Mutating a nanobody against molybdopterin converting factor subunit 1

Our target is molybdopterin converting factor subunit 1, from unclassified Betaproteobacteria.

Target sequence: MLHVRMFASIKELTNTEEEFFPYENIETVTDLKKNLSLRGHPWETVFGGGMVVKAAVNKQFVADDFELRDGDEVAFFPPVTGG

Starting nanobody, numbered sequentially along the chain: QVQLVESGGGLVQPGGSLRLSCAASGSLSDDIPHGWYRQAPGKQRELVAHILLNIFINYADSVKGRFTISRDNAKNTVYLQMNSLKPEDTAVYYCNEDKEFTIDGITFRTGDYDSWGQGTQVTVSS

Predicted starting complex, target first:
Amino acid sequence: MLHVRMFASIKELTNTEEEFFPYENIETVTDLKKNLSLRGHPWETVFGGGMVVKAAVNKQFVADDFELRDGDEVAFFPPVTGG
Amino acid sequence: QVQLVESGGGLVQPGGSLRLSCAASGSLSDDIPHGWYRQAPGKQRELVAHILLNIFINYADSVKGRFTISRDNAKNTVYLQMNSLKPEDTAVYYCNEDKEFTIDGITFRTGDYDSWGQGTQVTVSS
């Protein structure tokens, strides 16, 4: 299982603070974002490429190509929004 | 390696205002917290304010409602607007790039090392 946490506007938009996500067919943070976006609205709006969502794994900020392991904690943060 | 240079310190009467500026030698990363610490004589350096992703802001309790941090990426500059100054605000103020940031009680690592400016003196006295 991955422990996934949502912060700030991501938490509000998805009405989700945290969840456990199956560690199956997921290699990177990019793969996790894609799987979340496939849930449809509002997840597609957040994770589907319209927002530059920042990630931390085990409390360390990482790029989207970072490799995930079973048991990892993954936190998502929104970008700075313009106007 | 980003270099940080503080300016805007000085002598001000209680109740007055100052605006500190921190100029960076290069681009400010959104993924690194930028902010202000201060150190009064005989005290340890303490966080005043820092900002991450231009969204997440932490203030010391003693400055909430009086100080405002902001960041201008186009100018590579971090600002601290200090209003309603008190003698207790007297300190050397340091601009920094922080290795950590706390969101909702959780501390995240954003780098391996803190980076510091040289400091600017703020004195609040009658």

Every structure and binding outcome here is a computer prediction, not a measurement.

We begin with D31K/L53R. In the starting design, our first template, the binder's Asp31 in CDR1 forms a salt bridge with target Lys54, and its Leu53 in CDR2 rests against the same lysine. This candidate is predicted to bind far worse, and it has no reliable docked structure. Placing two positive charges beside a lysine probably trades attraction for repulsion, though we cannot divide the blame.

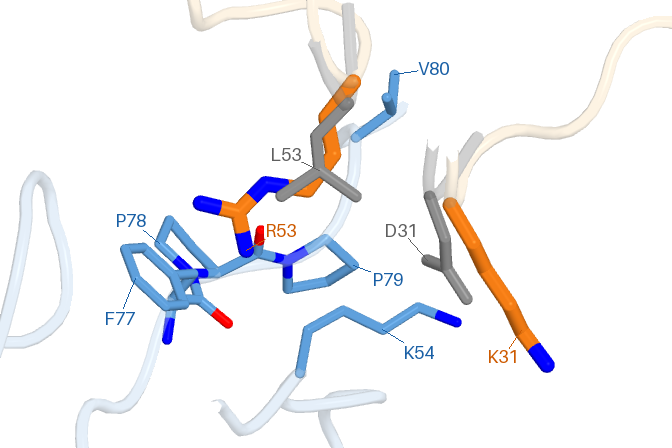
D31K/L53R overlaid on the template's pose, with old side chains in gray, new ones in orange, and target Lys54, Phe77, Pro78, Pro79 and Val80 in blue. These views use one predicted model apiece and draw its polar contacts as dashes; some don't hold up in repeat predictions, and the text doesn't count them.

Next comes F56L/F108P. Binder Phe56, in CDR2, touches target Ala8, Phe77 and Pro78, while Phe108, in CDR3, lies among target Phe7, Ala56, Lys59, Phe61, Ala75 and Phe77. The pair is expected to hurt badly. The complex is too uncertain to inspect, but a largely hydrophobic surface presumably misses both rings, and proline may also distort the loop.

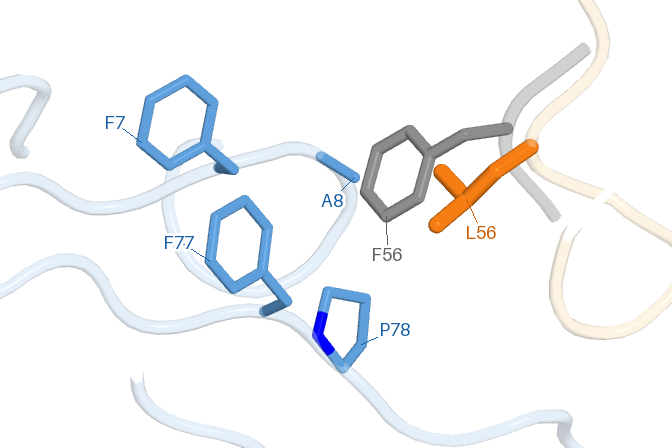
F56L overlaid on the template's pose, beside target Phe7, Ala8, Phe77 and Pro78.

Now take L53T, which changes only the CDR2 leucine lying against target Lys54. The mutation is predicted to be deleterious, and the binder cannot be placed with confidence. Threonine is shorter and more polar, so it may cover the hydrocarbon stem of that lysine less well.

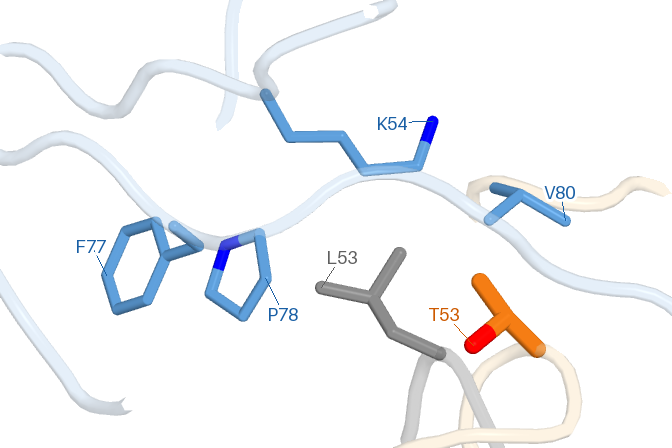
L53T with target Lys54, Phe77, Pro78 and Val80.

With D31Y/I103L, we replace the aspartate paired with target Lys54 and a CDR3 isoleucine that meets target Phe7 and Phe77. Predicted binding is worse. The nanobody shifts: its Tyr31 lies against target Arg5, Phe7, Lys59, Glu73, Ala75 and Phe77, hydrogen bonding to Glu73, while its Leu103 moves to target Lys54 and Phe61. Binder Leu53, Ile55 and Phe108 lose touch with target Lys54, Pro78 and Ala75, respectively. The tyrosine's new contacts apparently do not repay what the rearrangement costs.

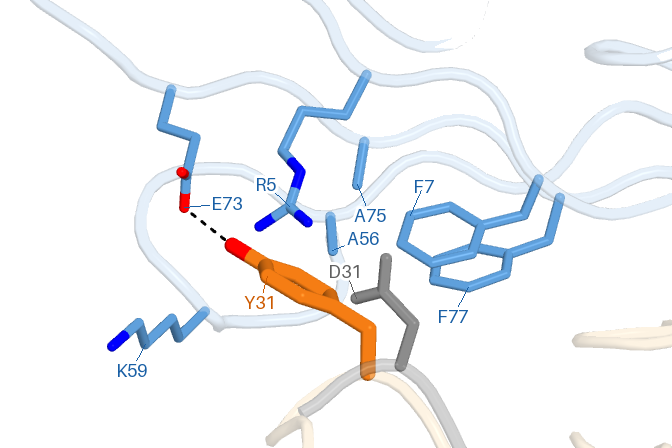
D31Y with the old binder overlaid on the new pose, near target Arg5, Phe7, Lys59, Glu73 and Phe77.

D31K/F108M alters the salt bridge partner of target Lys54 along with the CDR3 ring nestled among target Phe7, Phe61 and Phe77. Together they are predicted to be strongly deleterious. No trustworthy arrangement emerges. Charge repulsion could be responsible, as could exchanging a flat ring for a flexible chain.

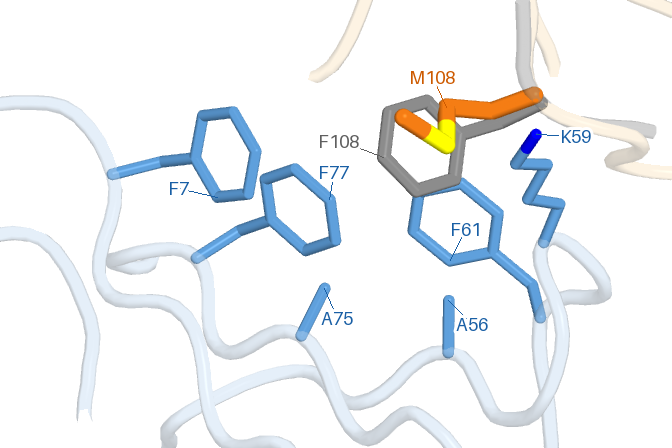
F108M overlaid on the template's pose, among target Phe7, Ala56, Lys59, Phe61, Ala75 and Phe77.

What about F56L alone, at the binder ring that contacts target Ala8, Phe77 and Pro78? This candidate is predicted to bind much worse, with no dependable placement. So this mutation is damaging even without the earlier proline. Leucine is still hydrophobic, which suggests that the site needs the size or flat face of phenylalanine.

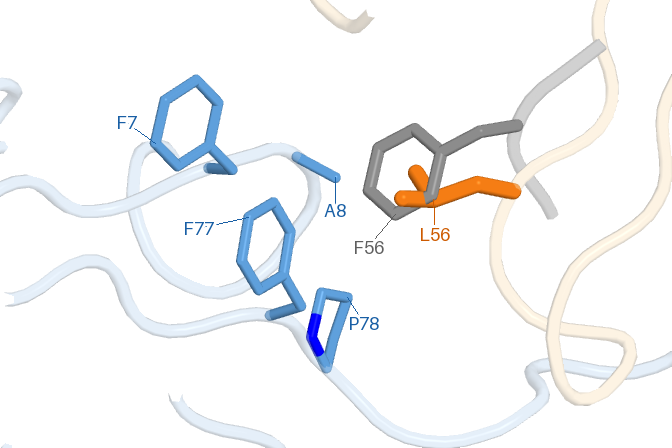
F56L with target Phe7, Ala8, Phe77 and Pro78.

We turn to I103K, at the CDR3 isoleucine that leans on target Phe7 and Phe77. It is expected to hurt severely. We have no credible view of the new contacts, but a charged amine would likely pay dearly for shedding water against those rings.

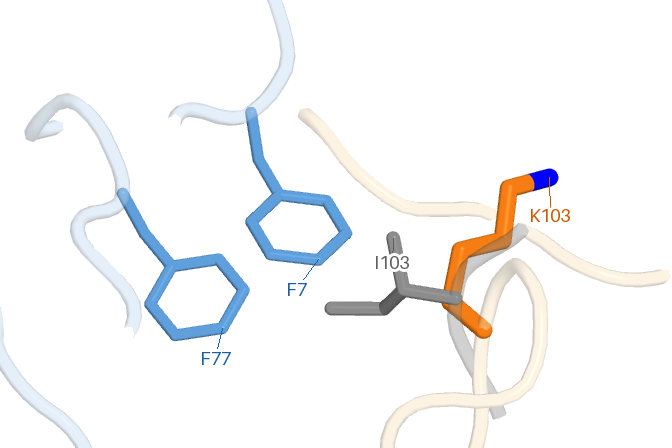
I103K overlaid on the template's pose, beside target Phe7 and Phe77.

Consider L53F/T110V. Binder Leu53 touches target Lys54, and Thr110, in CDR3, touches target Phe61. The combination is predicted to be beneficial, and it becomes the template. Phe53 keeps the lysine contact and also reaches target Phe61, Phe77 and Val80. Val110 stays on target Phe61, and binder Arg109 gains contact with target Gln60. The larger ring plausibly fills spare room, while valine offers Phe61 a methyl in place of a hydroxyl. Either or both may matter.

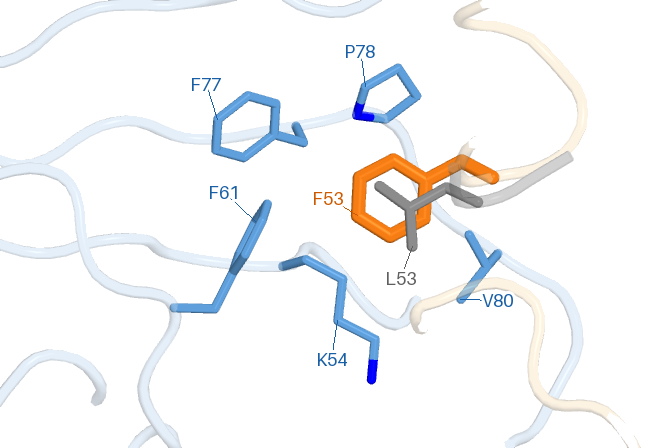
L53F with target Lys54, Phe61, Phe77, Pro78 and Val80.

On this template we try D104V. The CDR3 aspartate sits against target Phe7, and in the starting design it also formed a salt bridge with target Lys11. The prediction is far worse binding, with the nanobody's position unresolved. The Phe7 contact alone does not explain this. Perhaps the negative charge still matters near Lys11, or the branched valine suits the loop's shape poorly.

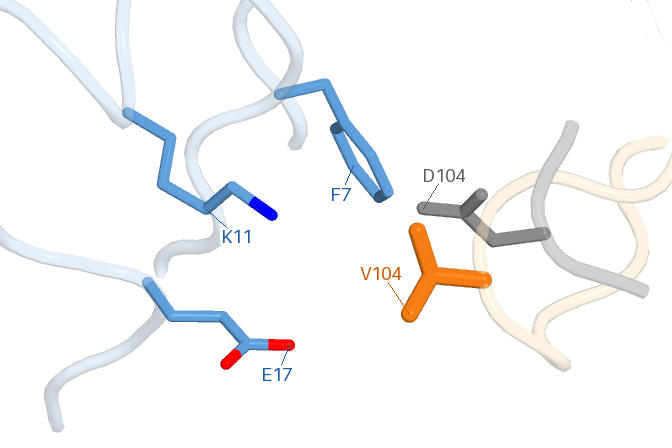
D104V with target Phe7, Lys11 and Glu17.

F108E puts glutamate where the binder's ring meets target Phe7, Ala56, Lys59, Phe61, Ala75 and Phe77. This is predicted to be highly deleterious, and it yields no convincing complex. Although Lys59 offers a positive charge, the site is mostly nonpolar and probably a poor home for a carboxylate.

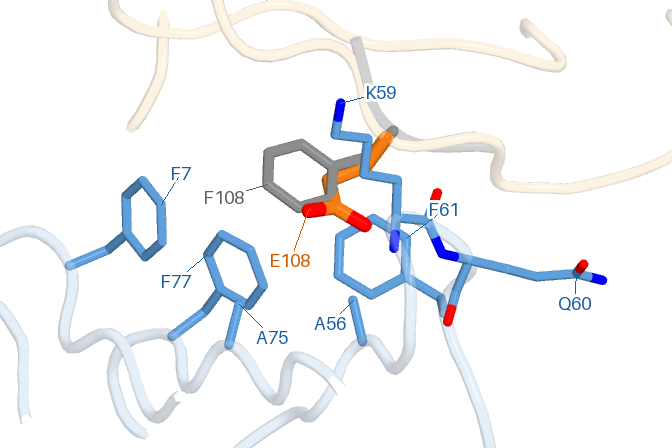
F108E overlaid on the template's pose, among target residues including Phe7, Lys59, Phe61 and Phe77.

In F53L/T107P, leucine replaces the binder ring spanning target Lys54, Phe61, Phe77 and Val80, and proline replaces a CDR3 threonine that only grazes target Lys59. The candidate is predicted to bind worse. Leu53 retains target Lys54 and Val80 but neither aromatic partner, and binder Leu52 loses target Phe61. Pro107 remains at the margin, so reduced packing around position 53 is the likelier cause.

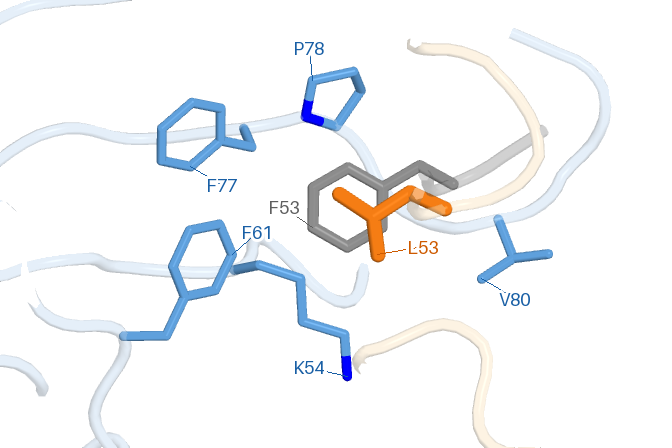
F53L, from F53L/T107P, with target Lys54, Phe61, Phe77, Pro78 and Val80.

F53L/T107S changes the same ring, this time with serine replacing the threonine that skims target Lys59. These mutations are expected to hurt. Leu53 holds only target Val80, binder Leu52 again parts from target Phe61, and Ser107 hardly engages. A similar result with such different residues at 107 points toward the shared F53L.

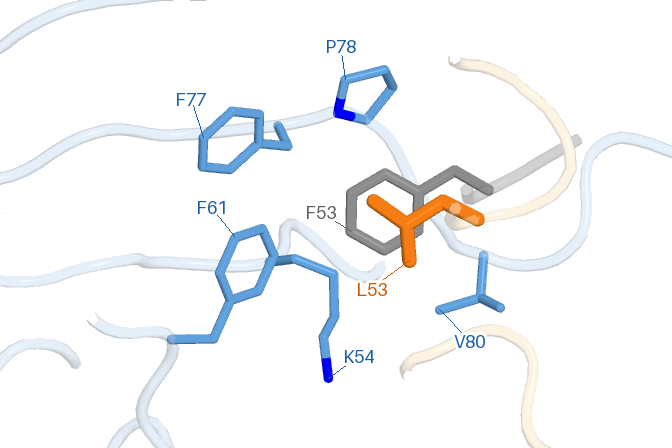
F53L, from F53L/T107S, with target Lys54, Phe61, Phe77, Pro78 and Val80.

Now we come to N54K, in the binder's CDR2. In the current template, Asn54 has no consistent contact with the target. The mutation is expected to help, and we carry it forward. The binder's new Lys54 lies against target Val80 and makes a hydrogen bond with target Pro79, main chain to main chain, while binder Ile55 gains target Thr81. Since no salt bridge appears, the benefit may come from the long side chain and a better seated loop more than from charge.

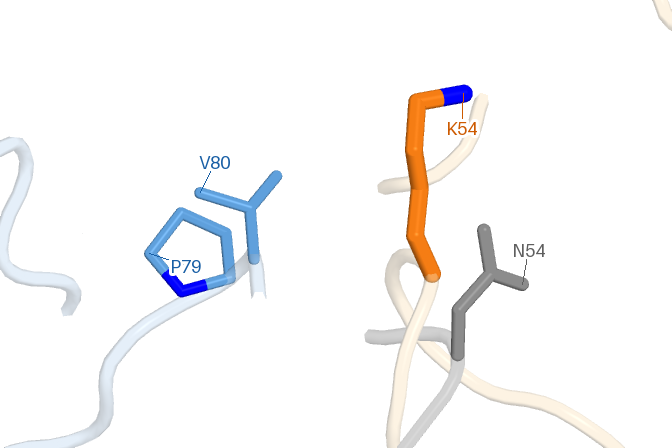
Binder mutation N54K with target Pro79 and Val80.

F53Q/F108L acts on two loops of this new template. Binder Phe53 now contacts target Lys54, Phe61 and Pro79, and Phe108 contacts target Phe7, Ala56, Lys59, Phe61 and Phe77. Binding is predicted to be much worse, and the docking is unreliable. Removing two rings that both meet Phe61 probably strips away central packing, though their effects cannot be separated.

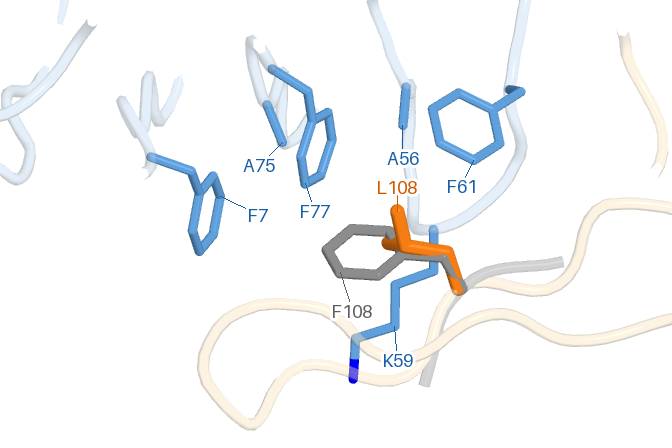
F108L with target Phe7, Ala56, Lys59, Phe61, Ala75 and Phe77.

Then there is F53L/T107R, changing the ring against target Lys54, Phe61 and Pro79 and the threonine that brushes target Lys59. The pair is predicted to be deleterious. Leu53 keeps only target Lys54, and Arg107 stays peripheral. Binder Asp30 and Asp31 gain packing with target Val80 and Lys54, respectively, but binder Lys54 loses its hydrogen bond to target Pro79, and Ile55 leaves target Pro79 and Val80. We can infer that Phe53 helps position its CDR2 neighbors.

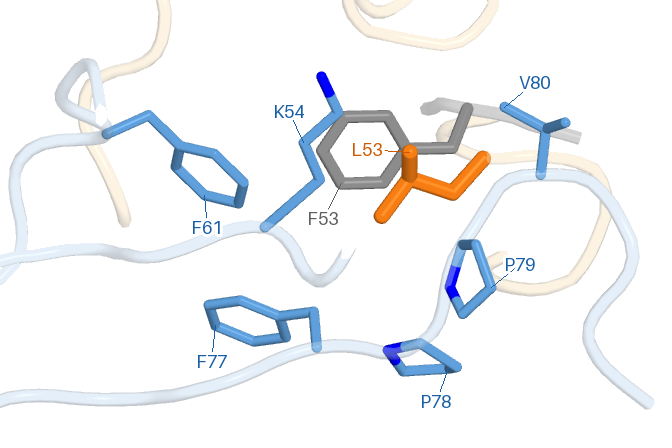
F53L with target Lys54, Phe61, Phe77, Pro78, Pro79 and Val80.

F53D/I106W replaces that same CDR2 ring together with a CDR3 isoleucine touching target Phe7 and Lys59. It is expected to hurt greatly, and no clear binding geometry results. Aspartate may fit the nonpolar surroundings badly despite the nearby target lysine, and tryptophan may be too bulky.

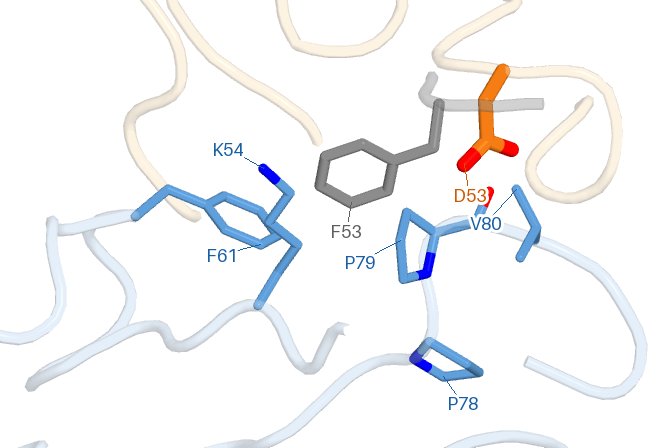
F53D overlaid on the template's pose, beside target Lys54, Phe61, Pro78, Pro79 and Val80.

The best design overall therefore carries L53F/N54K/T110V. It is predicted to bind far better than the start, with moderate confidence in the modelled interface.

Final sequence: QVQLVESGGGLVQPGGSLRLSCAASGSLSDDIPHGWYRQAPGKQRELVAHILFKIFINYADSVKGRFTISRDNAKNTVYLQMNSLKPEDTAVYYCNEDKEFTIDGITFRVGDYDSWGQGTQVTVSS

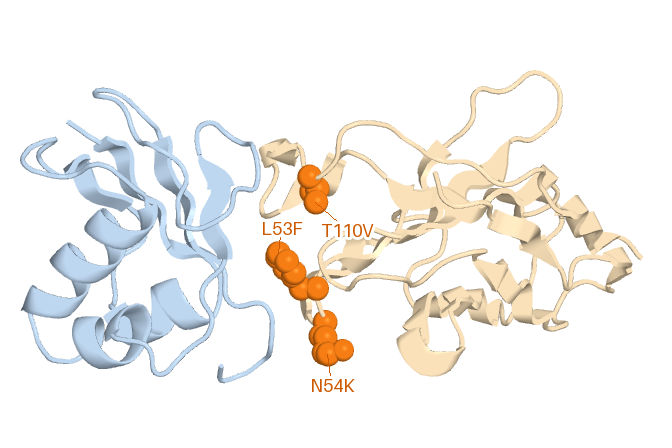
The whole final complex, with the target pale blue, the binder pale orange, and the side chains changed by L53F/N54K/T110V as orange spheres.

So what does this target want from a binder? The predictions favor aromatic and hydrophobic cover for its Phe7, Phe61 and Phe77 and the loop from Pro78 to Thr81. On the binder, that means phenylalanine at 53, 56 and 108 and isoleucine at 103, supported by Leu52, Ile55, Ile106 and Val110, although the valine is never tested alone.

Around that core, the favored design uses binder Lys54 and Arg109 to make backbone hydrogen bonds, the former with target Pro79 and the latter with target Lys59 and Phe61. It also keeps binder Asp104, and Asp31 opposite target Lys54, though position 31 only ever changes alongside another. The predictions argue against putting charge into the hydrophobic core, exchanging its rings for smaller side chains, or assuming that a more hydrophobic residue, such as valine at 104, must be an improvement.